Mutating a nanobody against a Bacteroidota oxidoreductase

The starting design is a nanobody modelled against an SDR family NAD(P)-dependent oxidoreductase from Bacteroidota, possibly one domain of the full protein, and it reaches the target with all three CDR loops.

Target: MKNVLVTGANKGIGFEVAKQLAELGYFVFLGCRDLKKGLEAVDSLKELDILNVEALKIDVSDLASVREAASVLTSKIEVLDVLINAGSLESR

Starting nanobody: QVQLQESGGGSVQAGGSLKLSCAASGRTFSINFMGWFRQAPGQDREFVATINRYGSTYYADSVKGRFTISRDNAKNTGYLQMNSLKPEDTAVYYCAAVKNGGRRSEDGYEYWGQGTQVTVSS

Folding the sequences together gives this model.
């Protein structure tokens, strides 16, 4: 099983990327700096019977937030196979 | 290459409890979701509950608050604690598993046990 983190994934392109990867069978961590919005995005995927997703609070501009997210991921997965930073255009 | 074996079924009076177990063997390290479905005579198989490898749980509305799904990844075993049982819960209960993806629908599961009978009498 492959694990993917998509940052900035509660809406827009990031959400669509997260959705399509989940449909392909990856387990997707849906990264969002606002956890409530991340949970809402996950709920919309559950309505589509897509359960292989989980919200993750992460603000890529905040080192403490990134460290906390990394700690959560290491407690859950052995390997992060793909990281997609789908935040604002400055994250290219 | 995953085999599932249910146990713990039986007969109980309404209001009683049972705990089902699902032992997985074979290439179990890749199981993402383990779930339970049930089928009463003359009915379609219906979703009961599922749990992912990280502990997130999902329940059918008809069992929410009464049933608890859990798993022990070290033992490759899933559990369904069924409390406050009703005659309507009478069915054959099937353990199911999948390596990738995750759904409430039965077509989202690759591996199935042979089922264990649960009978709840009034």
């Amino acid at each position: 099983m492959k694990n993917v983190l998509v940052t900035g994934a509660n809406k827009g392109i990031g959400f669509e990327v997260a959705k399509q990867l989940a449909e392909l069978g990856y387990f997707v961590f849906l990264g969002c700096r606002d956890l409530k919005k991340g949970l809402e995005a996950v709920d919309s995927l559950k309505e589509l019977d897509i359960l292989n997703v989980e919200a993750l609070k992460i603000d890529v501009s905040d080192l403490a937030s990134v460290r906390e997210a990394a700690s959560v991921l290491t407690s859950k997965i052995e390997v992060l196979d793909v990281l997609i930073n789908a935040g604002s255009l400055e994250s290219r | 290459q995953v085999q599932l074996q249910e146990s713990g079924g039986g007969s109980v009076q309404a209001g009683g409890s049972l705990k089902l177990s699902c032992a997985a063997s074979g290439r179990t390290f890749s199981i993402n979701f383990m779930g339970w479905f049930r089928q009463a005579p003359g009915q379609d198989r219906e979703f009961v509950a599922t749990i992912n490898r990280y502990g997130s749980t999902y329940y059918a509305d008809s069992v929410k608050g009464r049933f608890t799904i859990s798993r022990d990844n070290a033992k490759n075993t899933g559990y369904l604690q069924m409390n406050s049982l009703k005659p309507e819960d009478t069915a054959v209960y099937y353990c199911a598993a999948v390596k990738n993806g995750g759904r409430r629908s039965e077509d989202g599961y690759e591996y199935w046990g042979q089922g264990t009978q649960v009978t709840v009498s009034s």

Residues are numbered sequentially along each chain, not by an antibody scheme. In CDR1, Asn32 rests on the target's Met1, and Phe33 on its Leu51 and Asn52. In CDR2, Arg53 also meets Met1, Tyr54 lies against the target's Phe27, Phe29, Lys76 and Ile77, and Tyr58 covers its Lys46 and Leu51. CDR3 follows the target's loops at Gly25 and Asp49 to Leu51, with a salt bridge from Arg104 to Asp49.

All structures and binding effects here are model predictions, not experimental findings. Each design is built from the working design, the best so far, and compared with it.

1. Q: What does Tyr54 to Gln do in CDR2? A: It comes out behind in the prediction. The tyrosine lies against the target's Phe27, Phe29, Lys76 and Ile77, a largely greasy surface that plausibly suits a ring. With glutamine, the model cannot place the nanobody reliably, so the new contacts are unknown.

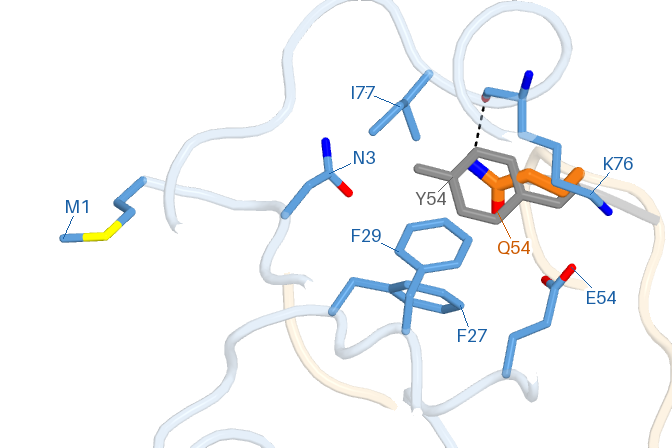
Tyr54 to Gln near the target's Phe27, Phe29, Lys76 and Ile77, with the old side chain gray, the new one orange and target residues blue. In every panel, a dashed line is a polar contact in that particular model; some don't hold up in repeat predictions, and the text doesn't count them.

2. Q: How does Gly102 to Leu fare in CDR3? A: The prediction puts it behind. The glycine makes a backbone hydrogen bond with the target's Leu51, and the mutant has no dependable pose. So close an approach may leave little room for a side chain.

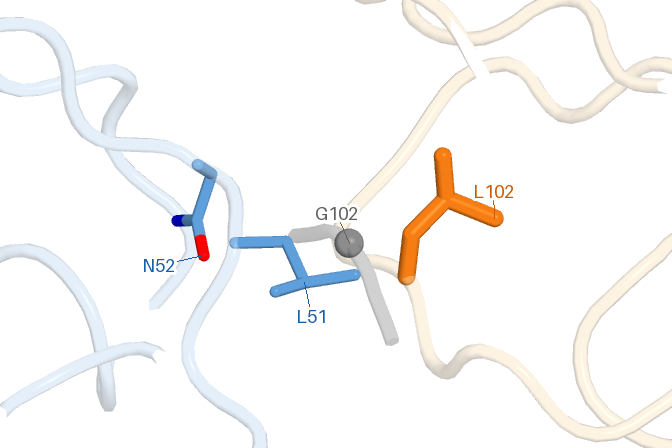
Gly102 to Leu beside the target's Leu51 and Asn52.

3. Q: What about Thr50 to Leu in CDR2? A: This design falls behind in the prediction. The threonine only grazes the target's Leu51. Leucine could in principle add hydrophobic contact, but the resulting pose is too uncertain to explain the outcome.

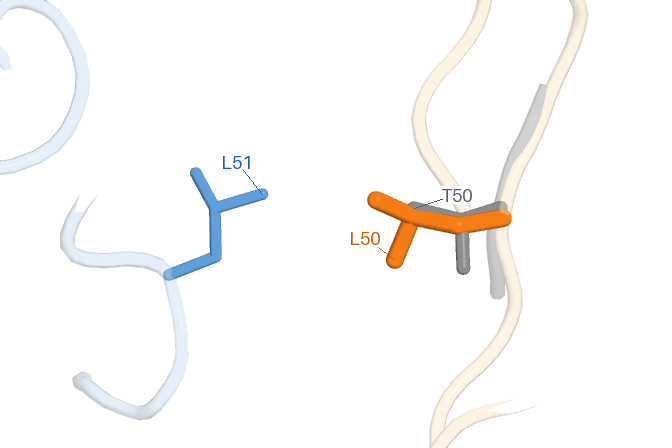
Thr50 to Leu beside the target's Leu51.

4. Q: What happens with Ser105 to Arg in CDR3? A: It comes out behind in the prediction, without a trustworthy pose. Serine hydrogen-bonds to the target's Asp49 through both backbone and side chain. Arginine complements that charge, but may be too long to reproduce the short-range fit.

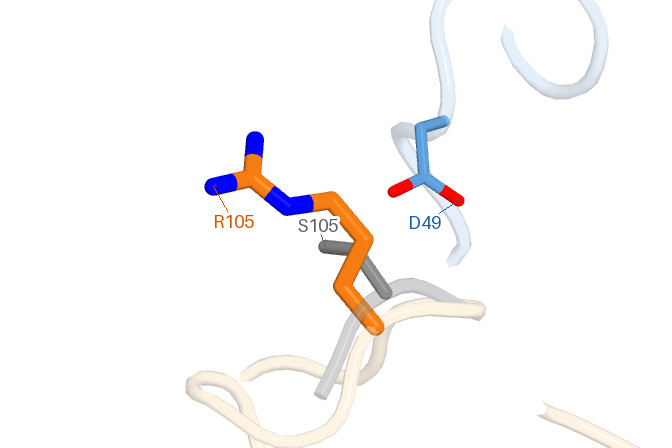
Ser105 to Arg beside the target's Asp49.

5. Q: How does Asn32 to Gln do in CDR1? A: It comes out ahead in the prediction and becomes the working design. Glutamine keeps the contact with the target's Met1 and also reaches its Phe27, probably thanks to the extra methylene. Elsewhere, the nanobody's Ser56 gains a hydrogen bond to the target's Glu54.

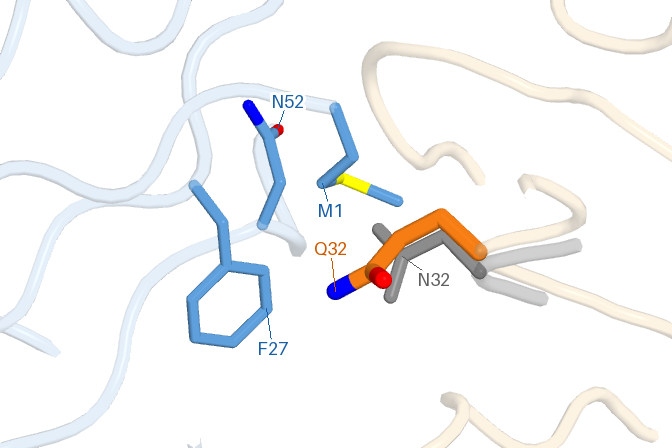
Asn32 to Gln near the target's Met1, Phe27 and Asn52.

6. Q: With Gln32 in place, what does Tyr54 to Gln do? A: The design lands far behind in the prediction. Here the tyrosine hydrogen-bonds to the target's Asn3 and rests on its Phe27, Lys76 and Ile77. Replacing it again leaves the docking uncertain, suggesting that this version of CDR2 relies on the ring.

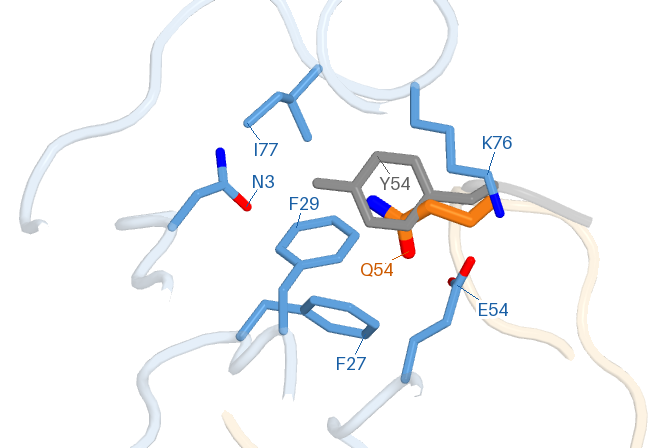
Tyr54 to Gln near the target's Asn3, Phe27, Lys76 and Ile77.

7. Q: How does Gly101 to Val play out in CDR3? A: It trails in the prediction. Valine touches the target's Gly25 and Asn52, but glycine's backbone hydrogen bond with Gly25 goes. So do the backbone bonds from Gly102 to the target's Leu51 and from Ser105 to its Asp49, while Asn100 shifts from Gly25 to Met1. The branched side chain seems to displace the loop.

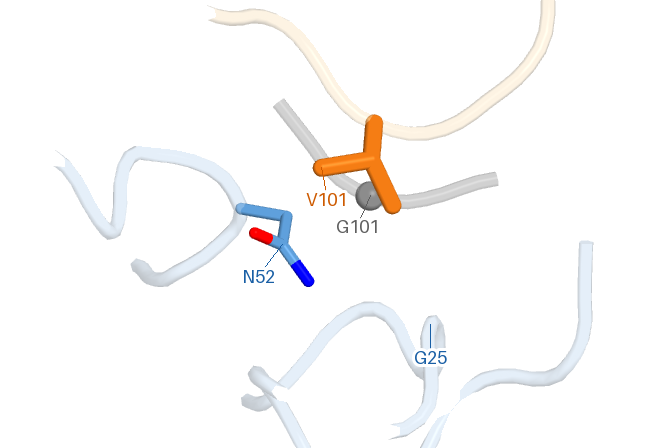
Gly101 to Val beside the target's Gly25 and Asn52.

8. Q: What comes of pairing Tyr54 to Gln with Tyr58 to Thr? A: The pair finishes far behind in the prediction. Both CDR2 rings go, including the one covering the target's Lys46 and Leu51, and no reliable pose emerges. Gln54 alone is already far behind, so this says little about Thr58.

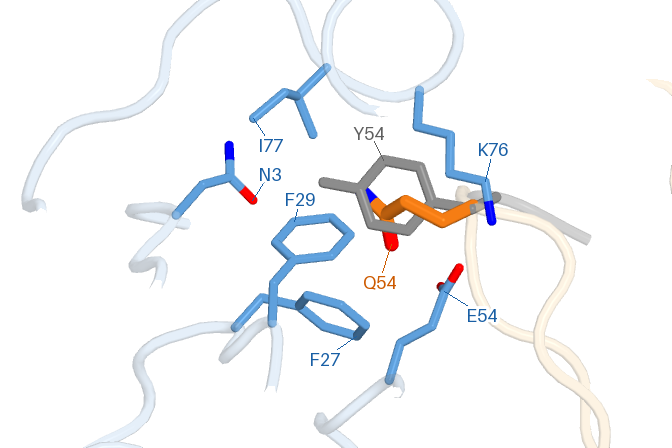
Tyr54 to Gln near the target's Asn3, Phe27, Lys76 and Ile77.

9. Q: What about the nanobody's Asn52 to His, together with Asn100 to Asp? A: The prediction places this design behind. His52 trades a hydrogen bond to the target's Glu54 for contact with its Phe27, which Gln32 loses. Asp100 only brushes the target's Met1 and Gly25, where asparagine sat against Gly25. Either mutation could be responsible.

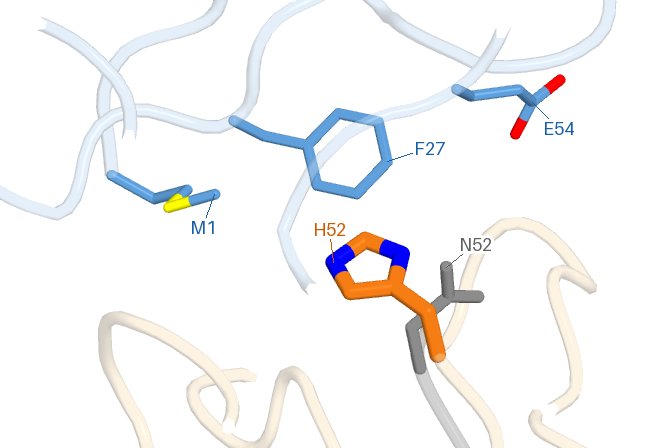
The nanobody's Asn52 to His near the target's Met1, Phe27 and Glu54.

10. Q: How do Tyr58 to Thr and Gly101 to Val fare together? A: They come out behind in the prediction. The shorter Thr58 scarcely reaches the target's Lys46 and Leu51, and Val101 touches the target's Asn52 instead of bonding to its Gly25. The nanobody's Asn52 and Ser56 both let go of the target's Glu54, with Ser56 turning to Lys46. Val101 also trails alone, so Thr58 need not be the cause.

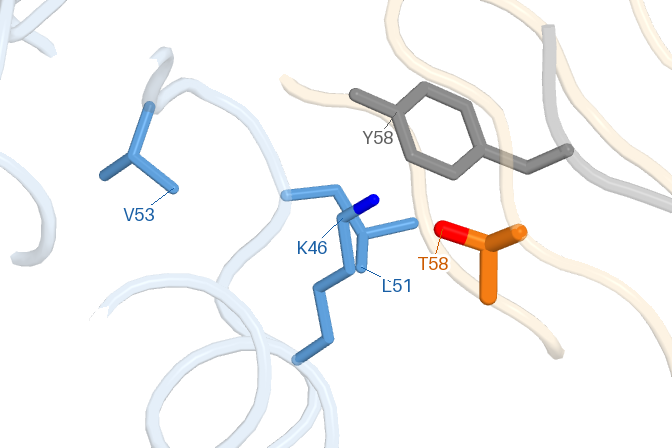
Tyr58 to Thr near the target's Lys46, Leu51 and Val53.

11. Q: What happens when the nanobody's Asn52 to Ser accompanies Tyr54 to Gln? A: This pair comes out ahead in the prediction, and both mutations join the working design. Ser52 sits on the target's Phe27 instead of bonding to its Glu54. Gln54 keeps the hydrogen bond to the target's Asn3 and lies on Phe27 and Phe29. Tyr58 gains a bond to the backbone of the target's Val53, though Gly101 loses its bond with Gly25. Only Ser52 separates this from design 6, so the smaller neighbor may let glutamine settle against the target's strands.

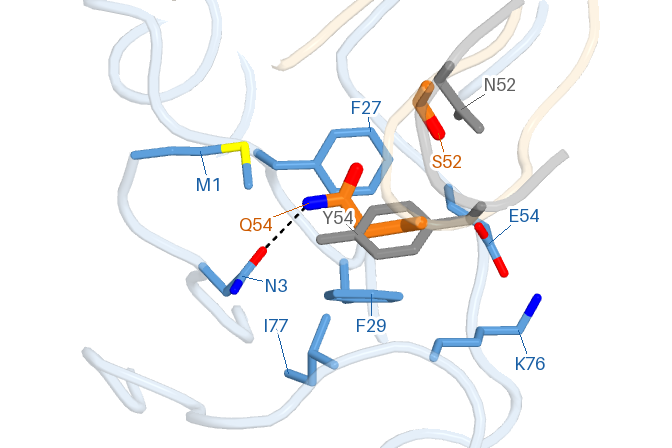
The nanobody's Tyr54 to Gln and Asn52 to Ser near the target's Asn3, Phe27, Phe29 and Glu54.

12. Q: What do Ser52 to Gln and Gly101 to Glu do together? A: The design drops far behind in the prediction. Ser52 rests on the target's Phe27, and Gly101 skims the target's Gly25 and Asn52. Both replacements add bulk, and glutamate adds charge, but without a credible pose their effects cannot be separated.

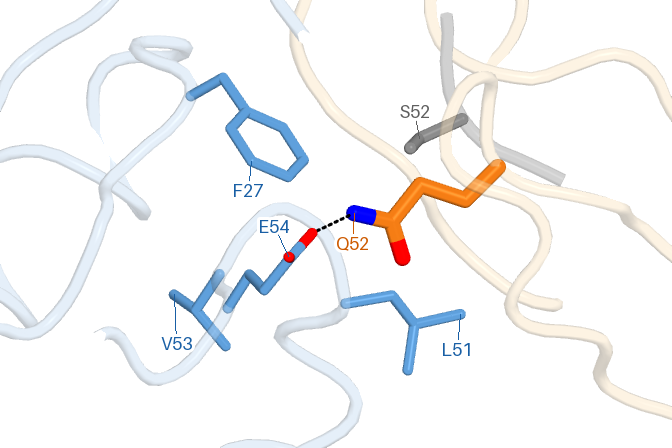
Ser52 to Gln near the target's Phe27, Leu51, Val53 and Glu54.

13. Q: And Ser52 to Phe on its own? A: It comes out far behind in the prediction. The new ring touches the target's Phe27, as serine does, but Phe33 and Gln54 both lose Phe27, and Gln54 loses its bond to the target's Asn3. A large residue here appears to crowd out its neighbors.

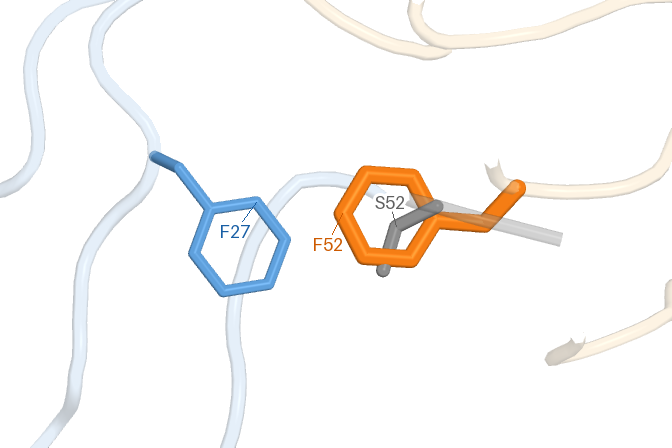
Ser52 to Phe beside the target's Phe27.

14. Q: How does Gln54 to Asn fare alongside Tyr58 to Thr? A: The prediction puts the pair ahead, and the working design takes both. Asn54 keeps the target's Phe27 but gives up Asn3 and Phe29. Thr58 keeps the target's Leu51 but loses Lys46 and the hydrogen bonds to the Leu51 and Val53 backbone. Ser56 also releases the target's Glu54. These losses do not explain the gain, and neither mutation can be credited alone.

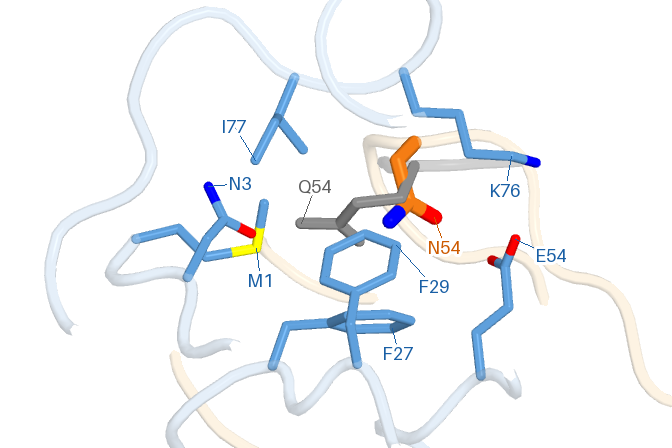
Gln54 to Asn near the target's Asn3, Phe27, Phe29 and Glu54.

15. Q: What does Arg53 to Phe do in CDR2? A: It moves ahead in the prediction and is carried forward. Arginine rests only on the target's Met1, whereas phenylalanine also reaches its Phe27 and Ile77. An uncharged ring likely suits this hydrophobic cluster better. The nanobody's Asn54 also gains a hydrogen bond to the target's Glu54.

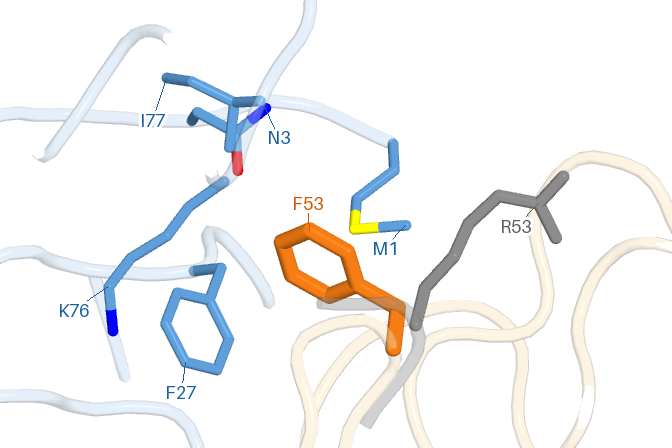
Arg53 to Phe near the target's Met1, Phe27 and Ile77.

16. Q: What comes of Asn100 to Gly in CDR3? A: The design ends up far behind in the prediction. Asparagine lies against the target's Gly25, while glycine merely grazes its Met1. Gln32 loses Phe27 and a hydrogen bond to the Gly25 backbone, and Phe53 loses Met1. Asn100 may therefore help position the neighboring loops.

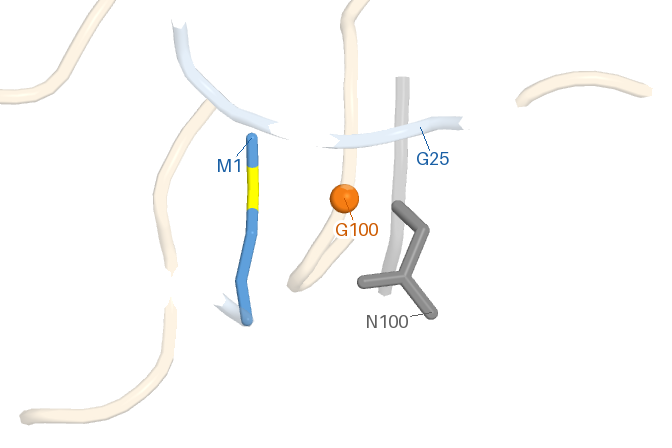
Asn100 to Gly near the target's Met1 and Gly25.

17. Q: How does Gly101 to Val fare in the current working design? A: It comes out far behind in the prediction. Glycine's backbone bond with the target's Gly25, present again by now, gives way to glancing contacts. Gln32 loses its Gly25 bond, and both Gln32 and Phe33 leave the target's Phe27. New contacts from Ser56, Thr58 and Arg103 apparently do not compensate.

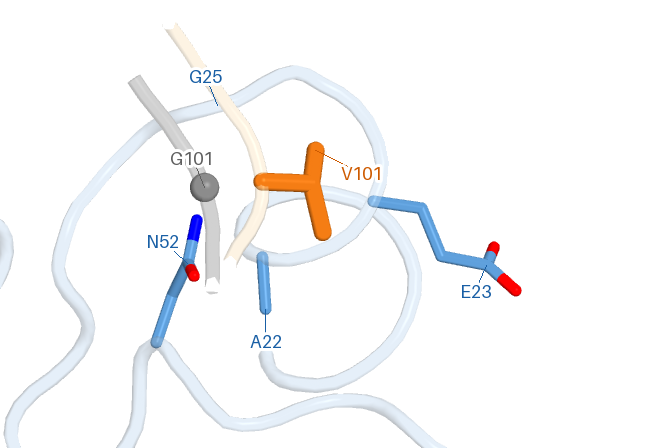
Gly101 to Val near the target's Ala22, Glu23, Gly25 and Asn52.

18. Q: What about Phe33 to Met with Asn54 to Trp? A: In the prediction, this pair falls far behind. Met33 keeps the target's Leu51 but loses the target's Phe27 and Asn52. Trp54 gives up the bond to the target's Glu54, spreads over its Met1, Asn3, Phe27, Lys76 and Ile77, and bonds to the Lys76 backbone. Thr57 and Thr58 gain bonds to the target's Lys46, but Arg104 and Ser105 loosen their hold on its Asp49. The interface seems to shift, and either mutation could be the cause.

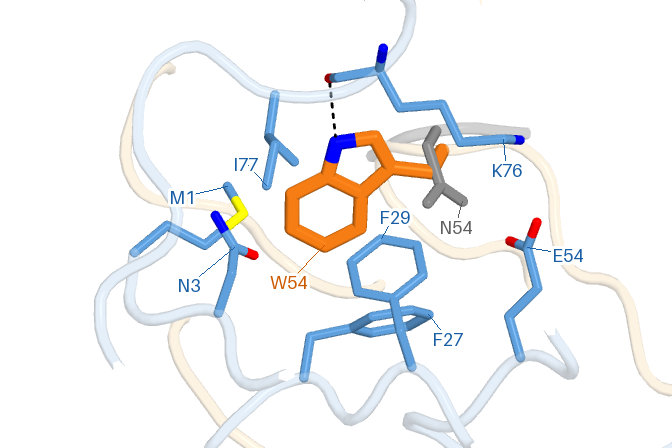
Asn54 to Trp near the target's Met1, Asn3, Phe27, Lys76 and Ile77.

The best overall is design 15, which carries Gln32, Ser52, Phe53, Asn54 and Thr58. It comes out far ahead of the start in the prediction, with a confidently modelled interface.

Final nanobody: QVQLQESGGGSVQAGGSLKLSCAASGRTFSIQFMGWFRQAPGQDREFVATISFNGSTTYADSVKGRFTISRDNAKNTGYLQMNSLKPEDTAVYYCAAVKNGGRRSEDGYEYWGQGTQVTVSS

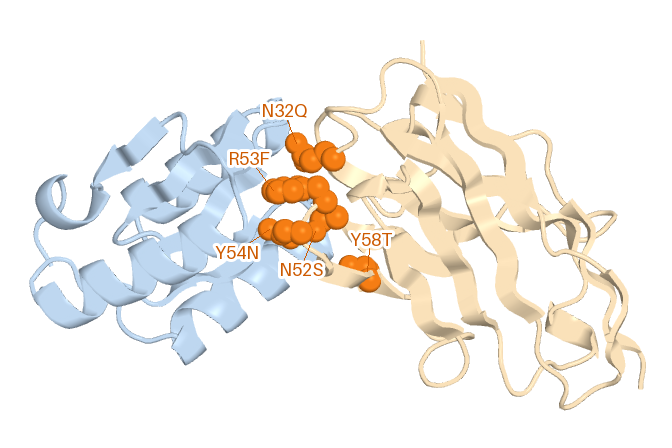
The final complex, with the target pale blue, the nanobody pale orange and the side chains that differ from the start as orange spheres.

So what does this target want? The predictions favor covering its hydrophobic Met1, Phe27 and Ile77 patch with an aromatic ring at nanobody position 53 and the reach of glutamine at 32, while Phe33 spans the target's Phe27, Leu51 and Asn52. They favor a small residue at 52. Alongside Ser52, a compact amide at 54 can bond to the target's Glu54, and threonine at 58 can rest on its Leu51, though those two are adopted only as a pair.

In CDR3, the predictions favor the original residues: Asn100 against the target's Gly25, glycines at 101 and 102 for close backbone pairing, and Arg103, Arg104 and Ser105 around the target's Asp49, with Arg104 supplying the salt bridge. They disfavor added bulk at nanobody positions 50, 52, 101, 102 and 105, removing the side chain at 100, and swapping Tyr54 for glutamine while 52 is still asparagine. Extra contact at one position tends not to pay in these models when neighboring residues lose their hold.